A nanobody against spore cortex-lytic enzyme, swap by swap

A binder at this site has to cover greasy side chains on helices and loops while accommodating the acidic groups and exposed backbone among them. Burying nonpolar surface pays, but stripping water from polar atoms is costly unless they find new partners. The target is a spore cortex-lytic enzyme from Eubacteriales, possibly a single domain of it, and the binder is a nanobody. All structures and binding effects here are computed, and only experiments could confirm them.

Target: MGPQTLKALGLTGGAPPSTGDLDIQLLAKVISAESRDEPYVGQVAVGAVIMNRIEHPSFPNTLPGVVYQPGAFTCMDDGQIDQPIADSCYRAAADALAGVDPSGGAVYYYNPETATNKWIRGLPIIKTIGKHVFCSAS

Starting nanobody: QVQLQESGGGLVQAGGSLRLSCAASGNTSSIRYRGWYRQAPGKEREFVAGIRGHMIFYADSVKGRFTISRDNAKNTVYLQMNSLKPEDTAVYYCAANLYEENELYWGQGTQVTVSS

Modelled complex:
């Protein structure tokens, strides 16, 4: 996948945020695709994980970098990202952007009913909110 | 604790411009987020624009028309509002979040009225 493919996807040449200008809609889309059926505090927590990753040295330091990191969010692969954004998830995105973090600083989460990855299930648990278990990196 | 004070609101014709300011005082070195929100009569407060670190976010309804900026030396953030529409009429609030806190601090609000 080369630079021309990235341009075709709009990652380098679409409607322009200036450098440092980011579309809150991308954050809200991911929150909605990952957590639209979760309680509101869980939606904010998913958004907070994304924002915590941006600030964490082991992750990309931009919103698109974190969101489009290969394998990071299944909603990028299965079309859920293209579904309508739930109204609550727009508000959750604003809260997460502002630094509201119910996850306790988590950088990972999983649903224990569906997750099969041994590595993530072994991470230190911070708390459970709705169906998601929120974890630190170590 | 921080205190936030908005200024620059007023009455303007549709298509016009206003520049809002939000001065912060108190524990300003701990501020990690500055944002603008607005509340029209009978509606819930909604996000307008925010700065967190080097990241800037805009609500879809204002993107391309509003610009958030900051002057760290003055502990002040600005909202430049261009191409104003009657639906931009609201009380505008600035907000701040301090590092390691989960609660926003709010200004008192400044009225913006856009007449047709």
């Amino acid at each position: 996948m080369g630079p021309q493919t990235l341009k075709a996807l709009g990652l380098t040449g679409g409607a322009p945020p200036s450098t440092g200008d980011l579309d809150i809609q991308l954050l809200a889309k991911v929150i909605s695709a990952e957590s639209r059926d979760e309680p509101y505090v869980g939606q904010v927590a998913v958004g907070a994980v994304i924002m915590n990753r941006i600030e964490h040295p082991s992750f990309p330091n931009t919103l698109p970098g974190v969101v489009y990191q290969p394998g990071a969010f299944t909603c990028m692969d299965d079309g859920q990202i293209d579904q309508p954004i739930a109204d609550s998830c727009y508000r959750a995105a604003a809260d997460a952007l502002a630094g509201v973090d119910p996850s306790g600083g988590a950088v990972y989460y999983y649903n224990p009913e569906t997750a099969t990855n041994k590595w993530i299930r072994g991470l230190p648990i911070i708390k459970t909110i709705g169906k998601h278990v929120f974890c630190s990196a170590s | 604790q921080v205190q936030l004070q908005e200024s620059g609101g007023g009455l303007v014709q549709a298509g016009g411009s206003l520049r809002l300011s939000c001065a912060a005082s108190g524990n300003t070195s701990s501020i990690r987020y500055r944002g603008w929100y607005r509340q029209a009569p009978g509606k819930e407060r909604e996000f307008v624009a925010g700065i967190r670190g080097h990241m800037i976010f805009y609500a879809d309804s204002v993107k391309g028309r509003f610009t958030i900026s900051r002057d760290n030396a003055k502990n002040t953030v600005y909202l430049q509002m261009n191409s104003l529409k009657p639906e931009d009429t609201a009380v505008y609030y600035c907000a701040a979040n301090l590092y390691e806190e989960n609660e926003l601090y709010w200004g008192q609000g400044t009225q913006v009225t856009v007449s047709s």

Residues are numbered sequentially along each chain, not by an antibody scheme. Every swap is in the nanobody, and each variant is built on and compared with the current lead, initially the starting design.

With p.Tyr33Lys, predicted affinity decreases sharply. In CDR1, Tyr33 rests against target Leu97 and Ala98, whereas the lysine variant cannot be placed reliably on the target. A flexible, charged chain is probably a poor substitute for a broad ring on this nonpolar patch.

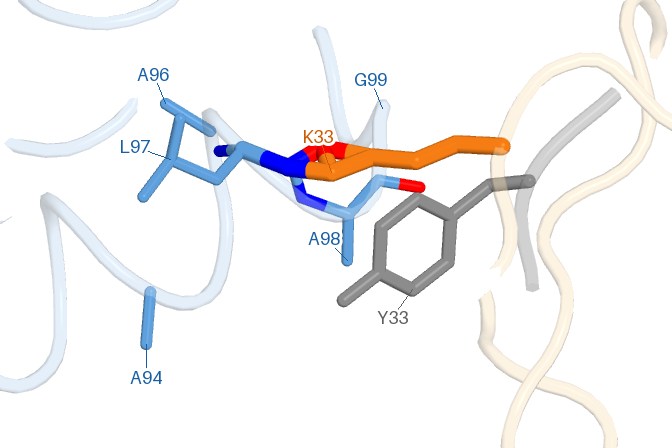
Close-up of p.Tyr33Lys near target Leu97 and Ala98, with the old side chain gray, the new one orange and target residues blue. These views use one predicted model apiece and draw its polar contacts as dashes; only those that persist from model to model count as bonds in the text.

The CDR2 pair p.Arg52Ile/p.Phe57Leu is predicted to destabilize the complex severely. Arg52 lies against target Met51, forms a salt bridge with Glu55 and hydrogen-bonds to the backbone of Ala96 and Leu97. Phe57 covers target Leu22, Ile24, Leu63 and Leu97. No dependable binding geometry emerges. Isoleucine cannot supply arginine's polar bonds, a plausible cause, although this variant cannot separate the swaps.

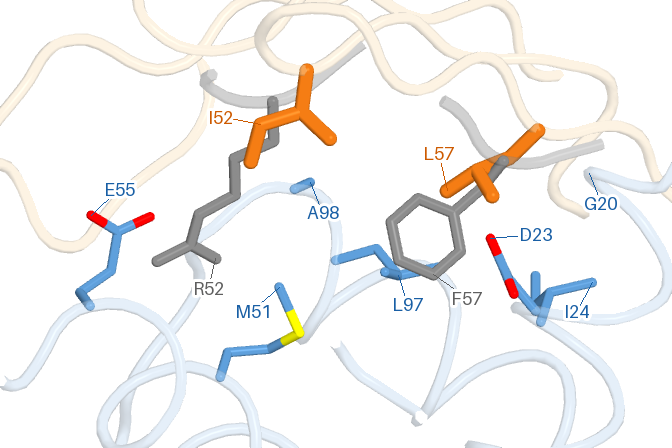
Close-up of p.Arg52Ile/p.Phe57Leu with target Ile24, Met51, Glu55 and Leu97.

For p.Tyr33Val/p.Asn97His, the predicted effect is strongly negative. Asn97, in CDR3, touches target Ala98 and hydrogen-bonds to its backbone, so both swaps alter the hold on that residue. The variant's placement is uncertain; valine's short reach, histidine's different shape or both may be responsible.

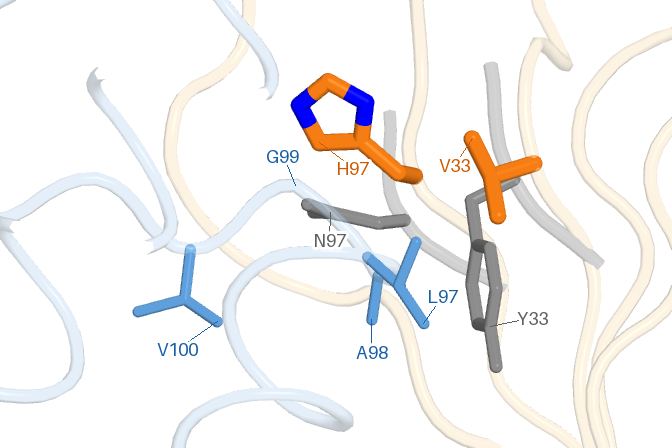
Close-up of p.Tyr33Val/p.Asn97His with target Leu97, Ala98, Gly99 and Val100.

With p.Met55Leu/p.Phe57Leu, predicted affinity increases, and this variant becomes the current lead. In CDR2, Leu55 keeps methionine's contacts with target Leu22 and Ile54, while Leu57 retains Leu22, Ile24 and Leu97 but gives up Leu63. In the framework, Asp60 gains a hydrogen bond to target Gln25 and leaves the like-charged Asp23, though binder Lys63 loses its salt bridge to that aspartate. The compact leucines may let the nanobody settle better, but neither earns the credit alone. Since Leu57 is tolerated here, the earlier loss more likely came from replacing Arg52.

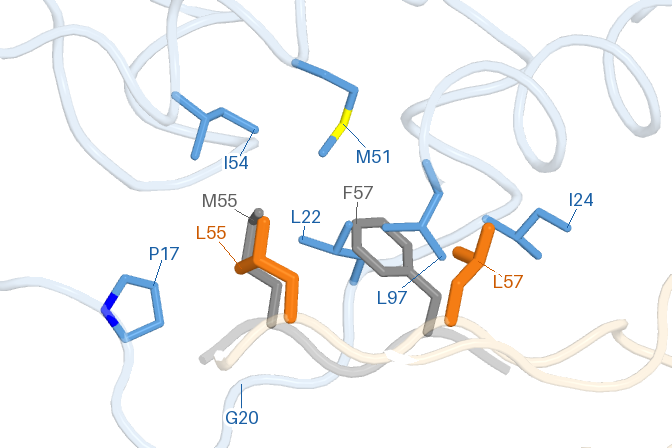
Close-up of p.Met55Leu/p.Phe57Leu with target Leu22, Ile24, Ile54 and Leu97.

The variant p.Gly50Tyr/p.Asn102Gln has a large negative predicted effect. Gly50 in CDR2 only grazes target Leu97, and Asn102 in CDR3 hydrogen-bonds to the backbone of target Asp101. The model finds no convincing complex. Tyrosine may not fit where there was no side chain, or the longer glutamine may misplace its amide.

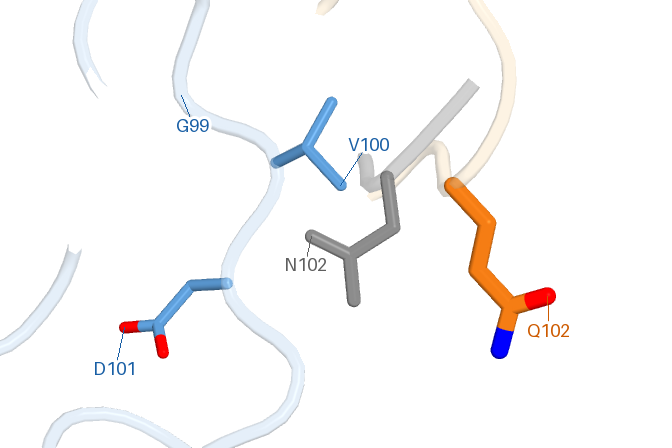
Close-up of p.Asn102Gln, with the variant laid onto the earlier design's pose, beside target Gly99, Val100 and Asp101.

The swap p.His54Arg is predicted to stabilize the complex and is carried forward. In CDR2, His54 merely brushes target Thr19 and Gly20, whereas Arg54 hydrogen-bonds to the backbone of target Asn61. Arginine's length probably brings a hydrogen-bond donor to a carbonyl that histidine cannot reach.

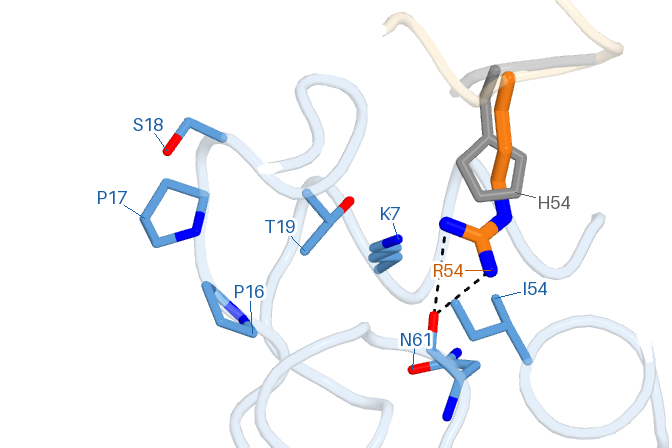
Close-up of p.His54Arg with target Thr19, Ile54 and Asn61.

Predicted affinity decreases with p.Arg52His/p.Tyr58Phe. His52 hydrogen-bonds to target Glu55 and the Leu97 backbone, but the salt bridge and the bond to Ala96 are gone. In CDR2, Phe58 makes backbone hydrogen bonds with target Leu22 and Ile24, where tyrosine had only skimmed Ile24. Meanwhile, binder Arg54 releases target Asn61, and binder Leu55 shifts from target Leu22 and Ile54 to Met51 and Leu97. The shorter, largely neutral histidine may be an incomplete replacement for arginine, though either swap could drive the rearrangement.

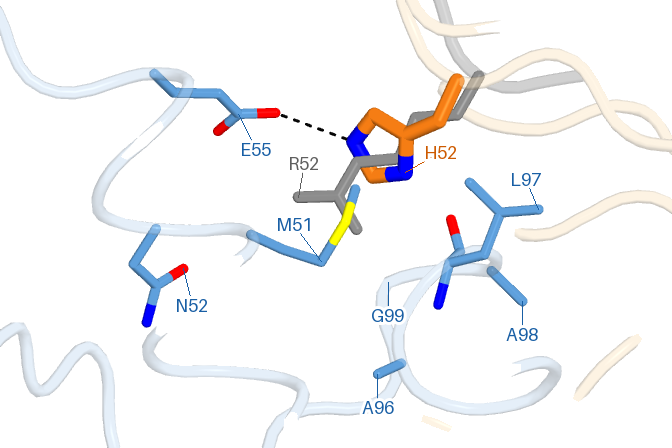
Close-up of p.Arg52His with target Met51, Glu55, Ala96 and Leu97.

For p.Ile56Thr/p.Glu101Gly, the predicted effect is positive, and both swaps join the current lead. Thr56 in CDR2 keeps isoleucine's backbone-to-backbone hydrogen bonds with target Gly20 and Leu22, and CDR3 position 101 stays in marginal contact with target Gly99. Binder Leu55 gains contact with target Gly20. These small changes do not clearly explain the gain, though removing a glutamate near an acidic surface could help.

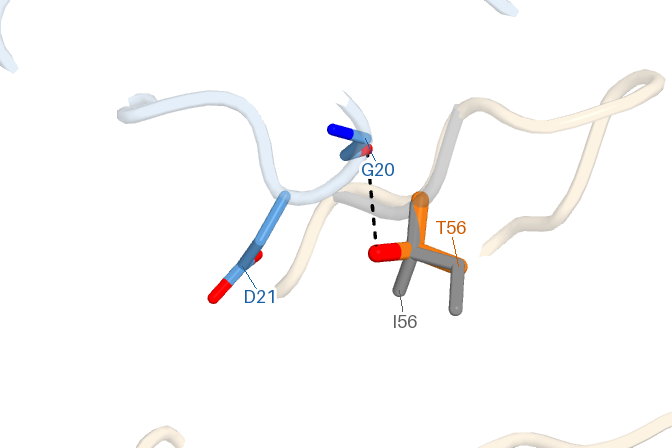
Close-up of p.Ile56Thr with target Gly20 and Asp21.

The swap p.Asn97Asp is predicted to destabilize the complex greatly. Asn97 hydrogen-bonds to the backbone of target Ala98, but aspartate only grazes Ala98 and Gly99. The shapes are nearly identical, so the likely problem is that a carboxylate cannot donate a hydrogen bond to a carbonyl. Farther away, binder Arg32 loses a salt bridge with target Glu55, and binder Arg54 loses its bond to Asn61.

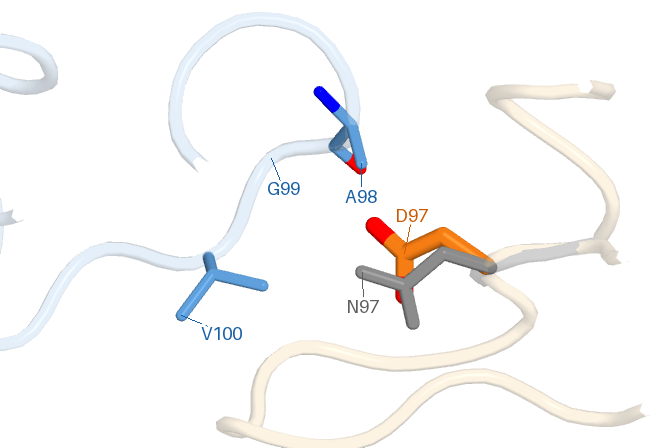
Close-up of p.Asn97Asp with target Ala98, Gly99 and Val100.

With p.Leu55Gln/p.Thr56Trp, predicted affinity decreases steeply. Gln55 still meets target Leu22 and Ile54 but loses Gly20. Trp56 lies against target Gly20 and Asp21 and keeps the backbone bond to Leu22, but not the one to Gly20. Binder Arg54 again lets go of target Asn61. A polar amide on a greasy patch and a bulky ring beside the paired backbones could each contribute.

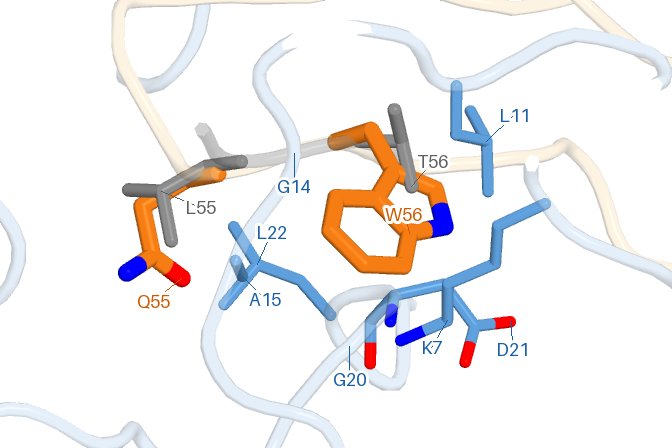
Close-up of p.Leu55Gln/p.Thr56Trp, with the old binder laid onto the new pose, near target Gly20, Asp21 and Leu22.

The predicted effect of p.Leu57Phe/p.Asn97Gly is heavily negative. Phe57 keeps target Leu22 and Leu97 but loses leucine's contact with Ile24, and Gly97 has no side chain to bond with the backbone of target Ala98. Binder Arg52, Arg54 and Leu55 also lose contacts. The missing amide fits the aspartate result, but the ring may share the blame.

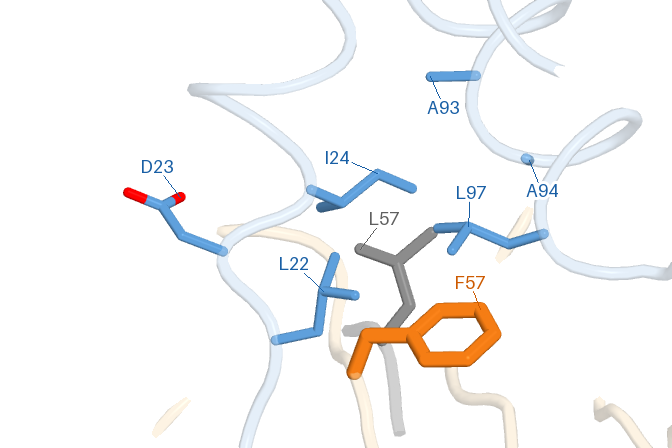
Close-up of p.Leu57Phe with target Leu22, Ile24 and Leu97.

The pair p.Tyr33Phe/p.Thr56Asp is predicted to destabilize the complex substantially. Tyr33 covers target Leu97 and Ala98 and Thr56 pairs with the backbone of Gly20 and Leu22, but the variant has no trustworthy placement. Aspartate may be repelled by nearby target Asp21, although the loss of the tyrosine hydroxyl cannot be excluded as a cause.

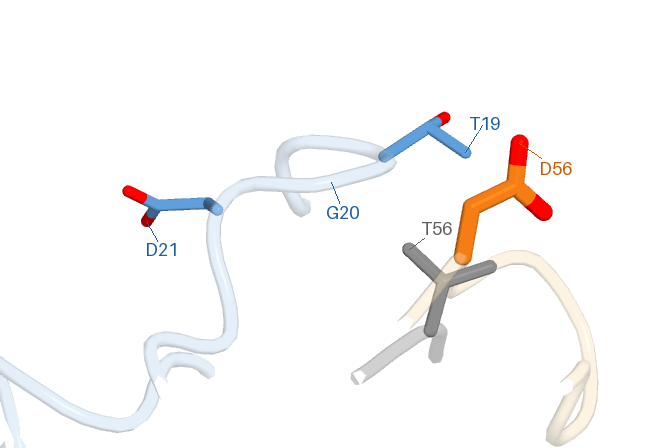
Close-up of p.Thr56Asp with target Thr19, Gly20 and Asp21.

For p.Leu57Phe/p.Ala59Ser, predicted affinity decreases by a wide margin. Phe57 again misses target Ile24, which Ala59 in CDR2 had lightly touched, and Ser59 makes no lasting contact. Binder Arg54 and Leu55 drift toward target Thr19, and the bond to Asn61 disappears. The ring may displace CDR2 in this background, even though it reached Ile24 in the starting design, but serine's share is unresolved.

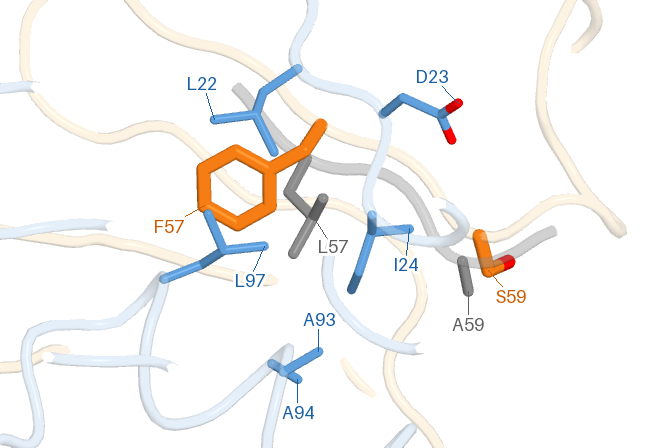
Close-up of p.Leu57Phe/p.Ala59Ser with target Leu22, Ile24 and Leu97.

With p.Leu55Ser, the predicted effect is negative and large. Leucine spans target Gly20, Leu22 and Ile54, while serine reaches only Leu22, and neighboring binder Arg54 loses its bond to target Asn61. A small polar side chain probably leaves this hydrophobic patch underfilled.

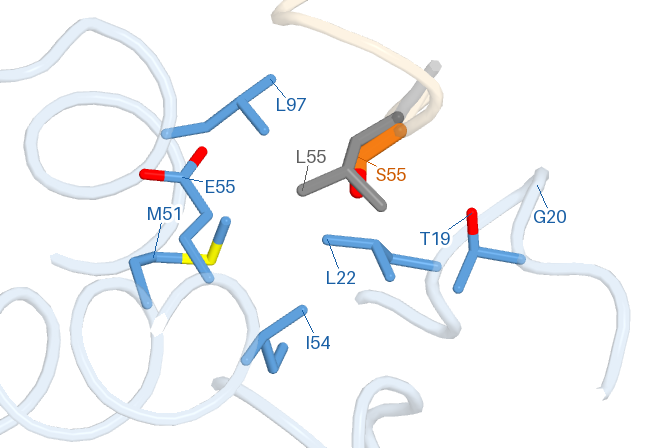
Close-up of p.Leu55Ser with target Gly20, Leu22 and Ile54.

The swap p.Arg52Pro is predicted to destabilize the complex drastically. Arg52 touches target Met51 and Leu97 and bonds to Glu55 and the Ala96 and Leu97 backbone, whereas the proline variant yields no credible arrangement. Proline lacks the reach, charge and donors for those bonds, and it may also distort CDR2.

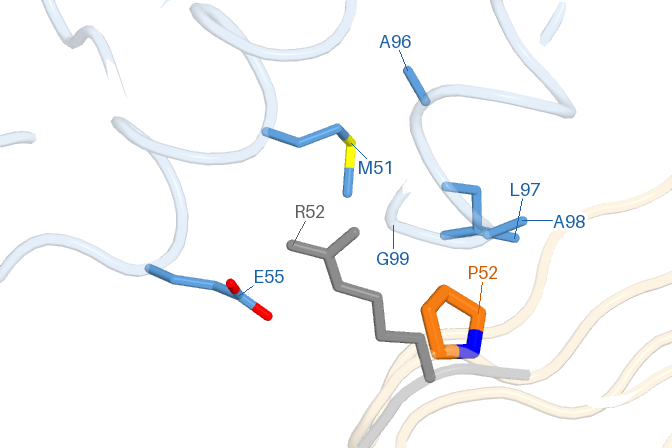
Close-up of p.Arg52Pro, with the variant laid onto the earlier design's pose, near target Met51, Glu55, Ala96 and Leu97.

The best design overall is p.His54Arg/p.Met55Leu/p.Ile56Thr/p.Phe57Leu/p.Glu101Gly. Its predicted affinity is far higher than that of the starting nanobody, and its interface is modelled with confidence.

Final nanobody: QVQLQESGGGLVQAGGSLRLSCAASGNTSSIRYRGWYRQAPGKEREFVAGIRGRLTLYADSVKGRFTISRDNAKNTVYLQMNSLKPEDTAVYYCAANLYEGNELYWGQGTQVTVSS

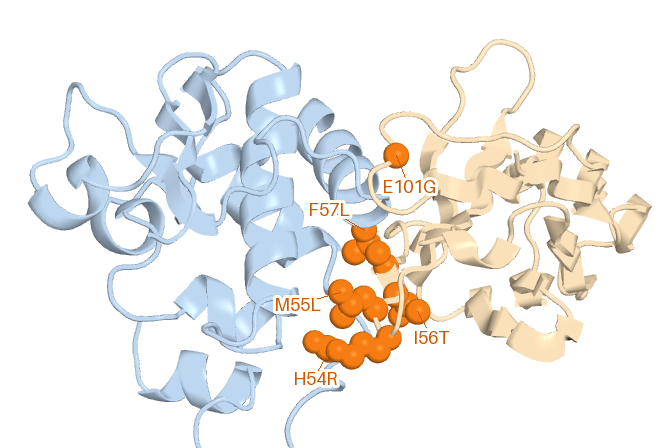
The whole final complex, with the target pale blue, the binder pale orange and side chains that differ from the start as orange spheres.

For this target, the predictions favor a nonpolar center bordered by well-placed hydrogen-bond donors, mostly supplied by CDR2. Leucines at binder positions 55 and 57 cover target Leu22, Ile24, Ile54 and Leu97, while binder Tyr33 covers Leu97 and Ala98, and framework Phe47 meets Ile24 and Ala94. Binder Arg52, supported by Arg32, pairs with target Glu55. Arg52, Arg54 and Asn97 bond to target backbone at Ala96 and Leu97, at Asn61 and at Ala98, respectively. Position 56 pairs backbone to backbone and accommodates a modest, neutral side chain such as threonine.

The predictions argue against lysine at binder position 33, loss of arginine at 52, a small polar residue at 55 and aspartate at 97. With less certainty, because these swaps come only in pairs, they also disfavor bulk at 50, bulk or negative charge at 56, and a return to phenylalanine at 57.